# A nanobody against a Bacteroidota HPt domain

The starting design is a nanobody that meets its target, an HPt domain-containing protein from a Bacteroidota bacterium, mainly through CDR2 and CDR3. All structures and effects described here are predictions, and no binding measurements enter into them.

Target: MGVINKVQFTETFQYFDNEIVVEIIDIFLNEYPKRIEDLTKSINDVDYDNLKFNSHSIKGVIANFVAPDVEHQAKELEMMGSEKNMDGVNELFESFKISSAALVEELRELKEQYI

Starting nanobody: QVQLQESGGGLVQAGGSLRLSCAASGSISEYQLLGWYRQAPGKEREFVAGILRFGLAFYADSVKGRFTISRDNAKNTVYLQMNSLKPEDTAVYYCAVESRSGKKKNYRNPESYAYWGQGTQVTVSS

A model of the two together, with the target as the first chain:
Amino acid sequence: MGVINKVQFTETFQYFDNEIVVEIIDIFLNEYPKRIEDLTKSINDVDYDNLKFNSHSIKGVIANFVAPDVEHQAKELEMMGSEKNMDGVNELFESFKISSAALVEELRELKEQYI
Amino acid sequence: QVQLQESGGGLVQAGGSLRLSCAASGSISEYQLLGWYRQAPGKEREFVAGILRFGLAFYADSVKGRFTISRDNAKNTVYLQMNSLKPEDTAVYYCAVESRSGKKKNYRNPESYAYWGQGTQVTVSS
């Protein structure tokens, strides 16, 4: 069971040449490790503002790929930053890393359909 | 119909910064792809930056790391923050909104865009 709604993914990206879809995916895949690093640092430093900012940013990018459960977890992390509340953040972030890694792997597979 | 008006251009010394704004007369929230293009005298219009509806941005190699595109759907506005400007960045800058036709789009191809602003001049002196 994947995290991407593949019907809606196809509907979203039907307006783009295959080369463009591949490039859009590759931008996220290349940025993903740094985005996780920045979230990790925000949590370790108890940096509410950066937790909010970095979570909001990755949430927006994930929305483009139609992965609603992963997007919701990013929103929960953003809310923790907004509310200045780290209770349960480590459990949520570990779950988010698992689901966002699944998103990364699904995007690698979907990309093959556009090459 | 969407009408676009760029602002924020001007004369700046190399190494300087400018922020371009593009105000739309109608809603841009329904458009997936927005972009900035530029055209220097005697050259073809070239892609600078593009942005998807929810914020995924991408750039021409020549501006990557120096320019940042953003969009504010609620304000119907697209921005281009230009840092570390070079004389080679001298051009008229145009914002653009995707065509609503159902054909495949290439963000590097101006024909993928239906609505264009009048342009704003950016001049970078050495």

Numbering runs sequentially along each chain and follows no antibody scheme. In CDR2, L52, F54 and L56 cover a largely nonpolar surface formed by the target's F16, I24, V61, A63 and N64, while L33 of CDR1 also touches F16. In CDR3, K104 and K105 lie along the target loop from Y15 to D17, to which K105 makes backbone hydrogen bonds. The nanobody's N106 and Y107 rest against the target's I20. Nearby, the target's E23 accepts a hydrogen bond from Y107 and forms a salt bridge with R108.

Each variant is built on the current lead, the best design up to that point, and compared with it.

## CDR1 and the loops beside it

L34->M makes the nanobody more likely to bind, by the model, and becomes the current lead. Neither side chain at this CDR1 position holds a steady contact with the target. Elsewhere, L56 shifts from the target's I24 to I27, F58 picks up I24, and K104 gains a hydrogen bond to the backbone of the target's Q14. This position usually faces the nanobody's core, so methionine may act by adjusting how the loops sit.

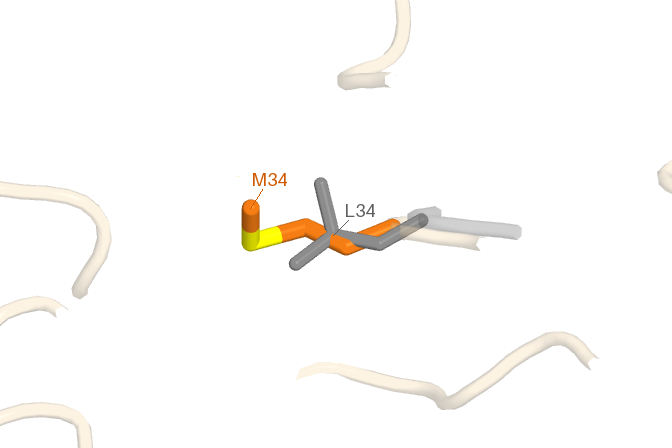
L34->M, with the old side chain in gray and the new one in orange; target residues, blue in these close-ups, are too distant to appear here. Here and below, any dashes link polar atoms that lie close in one sampled model; the text counts only contacts that most of the models share.

With L52->V + K105->E + R108->K, predicted binding is far less likely, and the variant is dropped. The model cannot place it with confidence, so its contacts are unknown. Valine shortens a side chain that reaches the target's F16, I24 and N64, glutamate puts a negative charge near its D17, and lysine alters the salt bridge partner of its E23. Any of these could contribute.

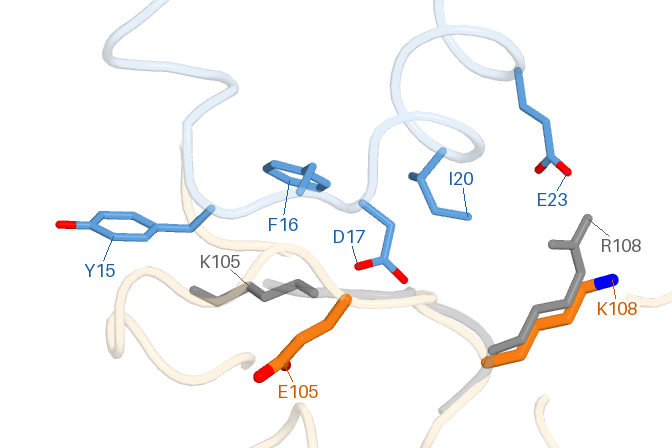
K105->E and R108->K laid onto the lead's pose, beside the target's Y15, F16, D17, I20 and E23.

## CDR2 on the target's helices

F54->M is less likely to bind, by the model, and is not kept. In the lead, this CDR2 phenylalanine lies over the target's G60, A63 and N64, and its backbone hydrogen-bonds to N64. Methionine retains only a touch on N64, and the neighboring L52 loses the target's I24 and N64. Glycine and alanine leave a shallow helix surface, which a flat ring probably covers better than a flexible chain.

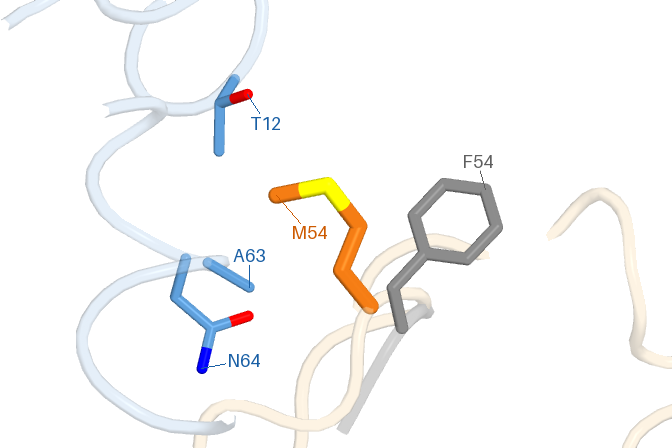
F54->M near the target's T12, A63 and N64, with the earlier nanobody laid onto the new pose.

L52->P + F54->G + G102->Q leaves the nanobody far less likely to bind in the model, and the lead stands. No reliable placement emerges. Proline constrains the CDR2 backbone and glycine removes its ring, whereas the glutamine replaces a CDR3 residue that only grazes the target's Y15. Disruption of CDR2 is a plausible cause, though the three effects cannot be separated.

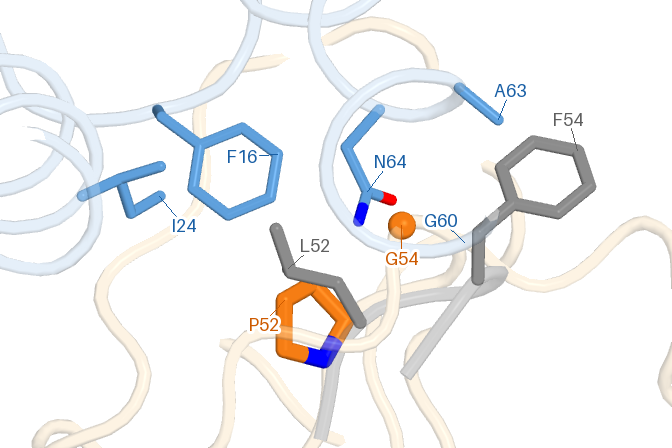
F54->G and L52->P laid onto the lead's pose, with the target's F16, I24, G60, A63 and N64.

## CDR3 near the target's acidic residues

K105->V gives a variant that is less likely to bind, by the model, and it is set aside. Like lysine, valine makes backbone hydrogen bonds to the target's Y15 and D17 and leans against Y15 and F16, so the contacts do not explain the loss. Lysine's positive charge may help near the acidic D17 even without a salt bridge.

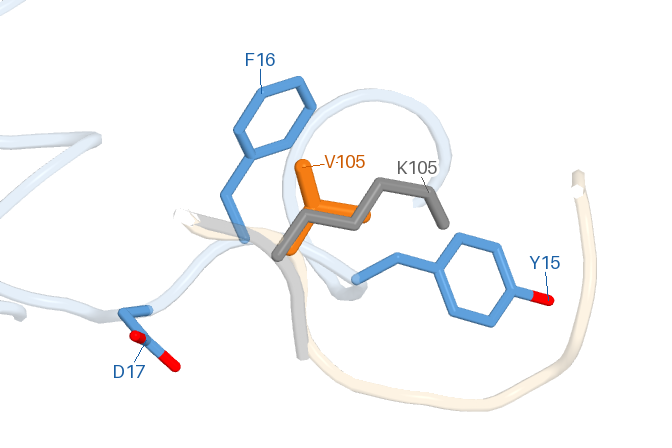
K105->V alongside the target's Y15, F16 and D17.

R108->I also lowers the modelled likelihood of binding and is discarded. Arginine pairs with the target's E23, which a short, uncharged isoleucine cannot do. The variant's position on the target is uncertain, so the missing charge pair is a reasonable but unconfirmed explanation.

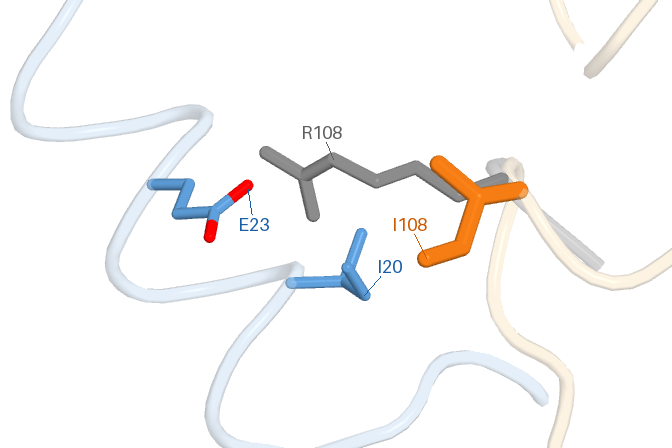
R108->I laid onto the lead's pose, near the target's I20 and E23.

## The nonpolar patch and the adjoining target loop

The model finds L56->V less likely to bind, so leucine stays. This CDR2 side chain reaches the target's I27 and F65, whereas valine, a carbon shorter, meets V61 instead. The backbone hydrogen bond from F54 to the target's N64 also disappears, although L33 gains contact with the target's F16. The patch seems to need leucine's reach as well as its nonpolar character.

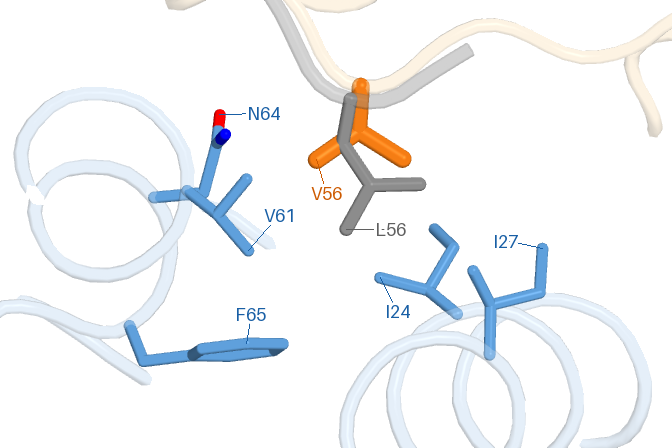
L56->V among the target's I24, I27, V61, N64 and F65.

After K104->W, binding is less likely by the model, and the lead is unchanged. The CDR3 lysine runs along the target's Y15, F16 and D17 and hydrogen-bonds to the backbone of Q14. With tryptophan the model settles on no trustworthy arrangement. A large, rigid ring may be hard to accommodate against this loop.

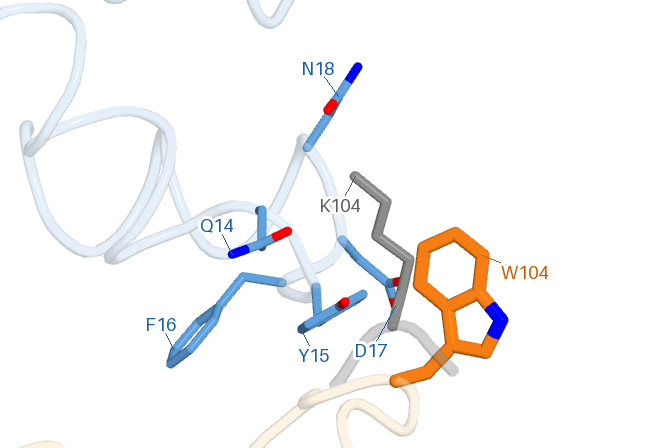
K104->W beside the target's Q14, Y15, F16, D17 and N18.

L52->D is predicted to be less likely to bind and goes no further. Leucine sits against the target's F16, I24 and N64, but aspartate only brushes N64. Its CDR2 neighbors shift too: F54 loses its hydrogen bond to N64, and L56 trades the target's I27 for I24. A carboxylate is costly to bury among nonpolar groups, which probably outweighs a new hydrogen bond from the nanobody's N106 to the target's D17.

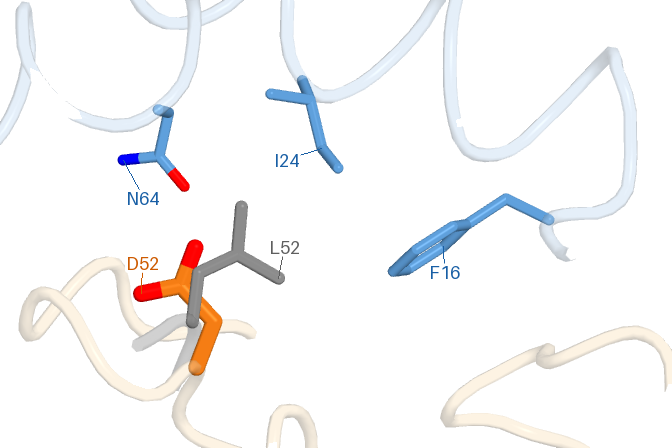
L52->D with the target's F16, I24 and N64.

## The CDR3 backbone and its flanking contacts

G102->Y is far more likely to bind, by the model, and takes over as the current lead. Tyrosine, like glycine, hardly reaches the target's Y15, and the differences lie elsewhere. K103 now rests against Y15, and K104 exchanges its Q14 hydrogen bond and its packing against Y15 for a backbone-to-backbone bond with Y15. In CDR1, L33 gains the target's F16. Replacing a flexible glycine may favor a CDR3 shape that fits the target loop.

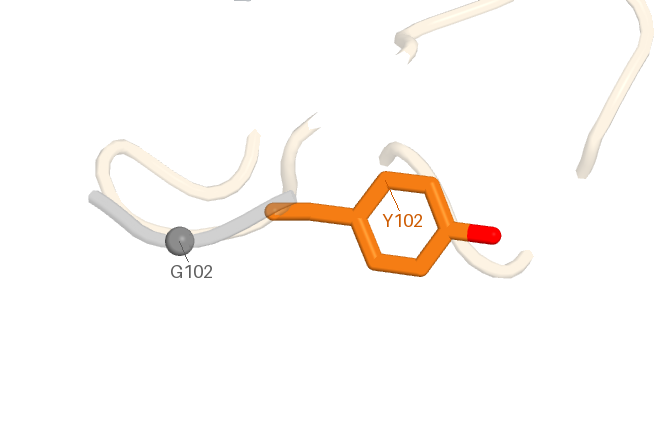
G102->Y, with no target residue near enough to be drawn.

L33->I + F58->L + K105->Y makes modelled binding far less likely and is not adopted. Position 33 loses the target's F16, and position 58 in CDR2 keeps I27 but lets go of I24. Tyrosine preserves the contacts of K105, yet K103 and K104 lose their new links to the target's Y15. Added hydrogen bonds from N106 to the target's D17 and E19 do not compensate. This variant alone cannot assign the loss to one substitution.

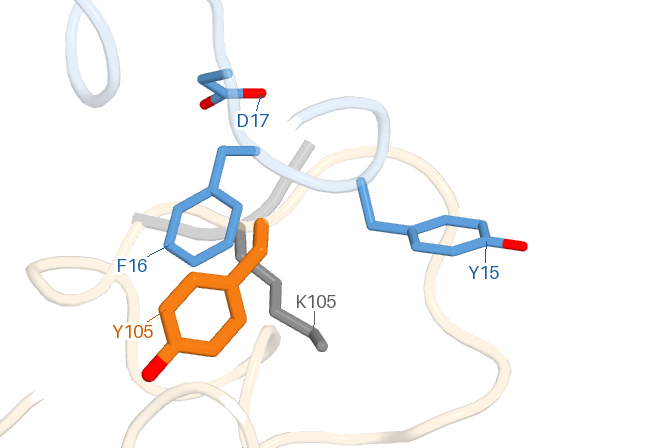
The K105->Y substitution of this variant, beside the target's Y15, F16 and D17.

On its own, K105->Y is far less likely to bind, by the model, so lysine remains. This substitution is therefore enough to produce a large drop. Its own contacts with the target's Y15, F16 and D17 persist, but K103 again leaves Y15 and K104 swaps its backbone bond to Y15 for the earlier Q14 bond. The ring may unsettle the loop in addition to removing a charge.

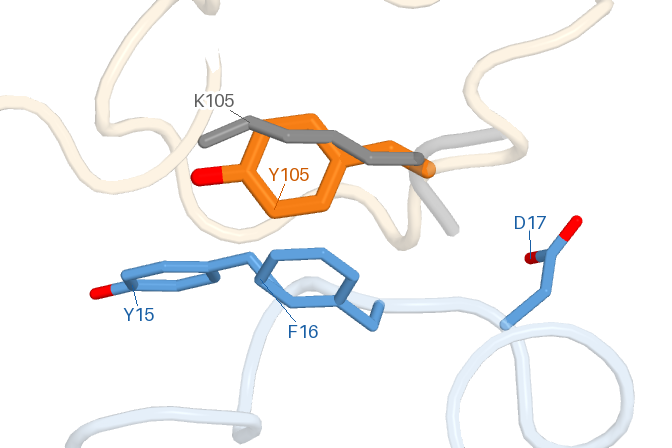
K105->Y alone, with the target's Y15, F16 and D17.

R108->Y yields a nanobody less likely to bind in the model, and arginine is retained. Tyrosine contacts the target's I20 and E23 and hydrogen-bonds to E23, but the salt bridge is gone. Y107 no longer presses against E23, and the links from K103 and K104 to the target's Y15 lapse. Together with the isoleucine result, this suggests that a neutral side chain does not make up for the charge pair.

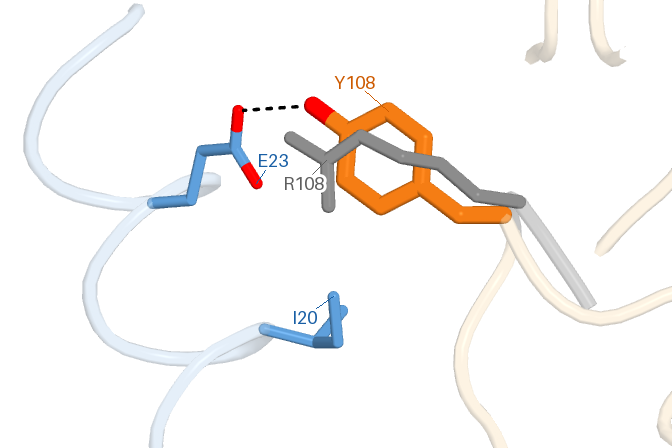
R108->Y near the target's I20 and E23.

## The helix around target I24 and the loop around Y15

F58->L is about as likely to bind as the current lead, by the model, and does not replace it. Phenylalanine lies against the target's I24 and I27, while leucine only skims them, and L52 loses the target's F16. Close packing at position 58 appears to be dispensable.

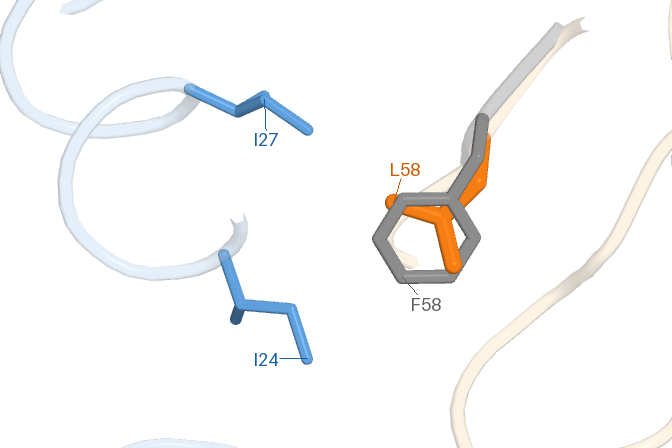
F58->L beside the target's I24 and I27.

With F58->L + Y102->A + Y107->F, the model finds binding more likely, and all three enter the current lead. L58 now meets the target's E23 and I27. A102 stays at the fringe of the target's Y15, so the loop apparently does not need a ring there. F107 keeps the target's I20 but, lacking a hydroxyl, gives up the hydrogen bond to E23, along with its packing there.

Around these sites, the G55 backbone bonds to the target's N64, L56 gains I24, and N106 bonds to D17, while K105 loses F16. F58->L alone makes little difference, but the share of each substitution in this combination is unknown.

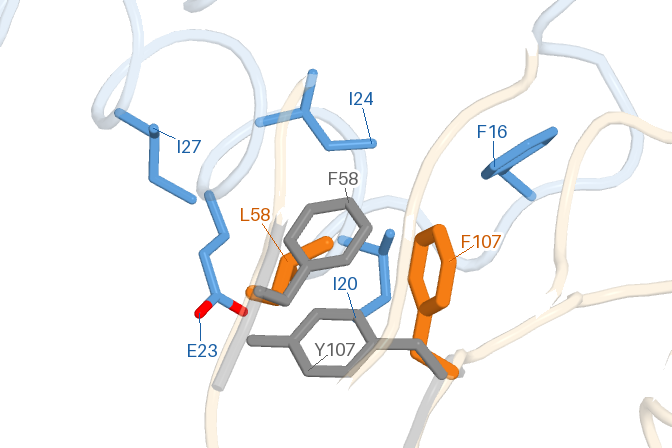
Y107->F and F58->L with the target's F16, I20, E23, I24 and I27.

K104->S leaves the predicted likelihood of binding essentially unchanged and is not carried forward. Lysine's backbone bond to the target's Y15 gives way to a hydrogen bond between serine and the target's D17, and K103 forms its own bond to Y15. This position seems to accept a small polar residue, in contrast to the earlier tryptophan.

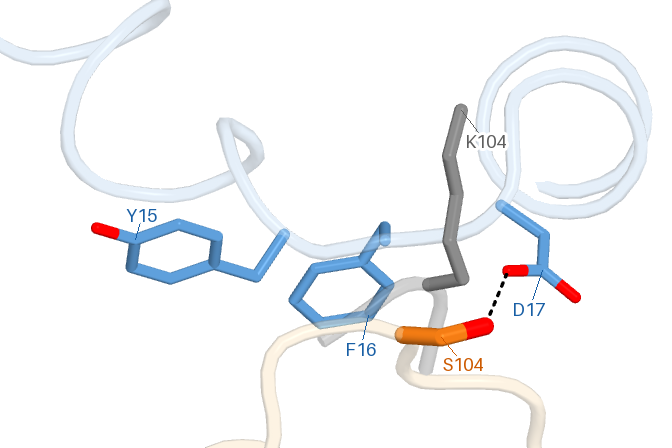
K104->S alongside the target's Y15, F16 and D17.

K105->F is far less likely to bind, by the model, and the lead holds. Phenylalanine keeps the backbone bonds to the target's Y15 and D17 and adds contact with F16. However, K103 and K104 lose their hold on Y15, and G55 loses its bond to the target's N64. The resemblance to tyrosine suggests that an aromatic ring here disturbs neighboring contacts, with or without a hydroxyl.

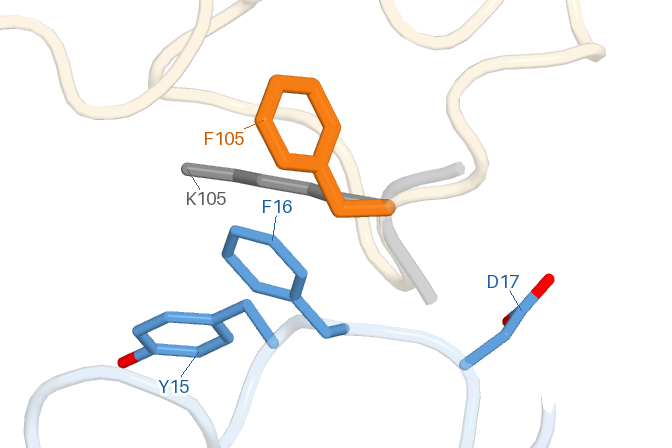
K105->F beside the target's Y15, F16 and D17.

## What this target wants from a binder

The best design differs from the start by L34->M + F58->L + G102->A + Y107->F. By the model it is far more likely to bind than the starting nanobody, and its interface is predicted with confidence.

Final nanobody: QVQLQESGGGLVQAGGSLRLSCAASGSISEYQLMGWYRQAPGKEREFVAGILRFGLALYADSVKGRFTISRDNAKNTVYLQMNSLKPEDTAVYYCAVESRSAKKKNFRNPESYAYWGQGTQVTVSS

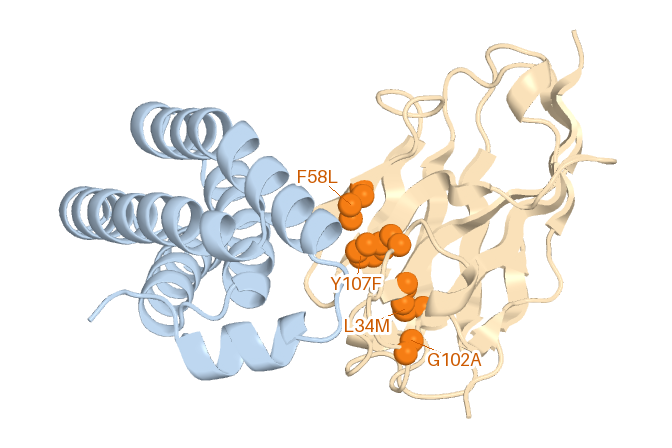
The final complex, with the target in pale blue, the nanobody in pale orange and the side chains that differ from the start as orange spheres.

The predictions favor a well-filled nonpolar CDR2 surface: L52 against the target's F16, I24 and N64, the F54 ring over G60 and A63, and L56 reaching I27 and F65. Aspartate at 52, methionine at 54 and valine at 56 are each disfavored, while position 58 accepts phenylalanine or leucine. Methionine is favored at 34, apparently for indirect reasons.

In CDR3, the predictions favor backbone pairing with the target's Y15 and D17, lysine at 105, and arginine at 108 opposite the target's E23. Tyrosine or alanine at 102 features in improved designs, perhaps by limiting loop flexibility. Position 107 can present either tyrosine or phenylalanine to the target's I20, and position 104 tolerates lysine or serine. The changes to avoid here are tryptophan at 104, neutral replacements at 105 or 108, and above all an aromatic ring at 105, even when that residue's own contacts look intact.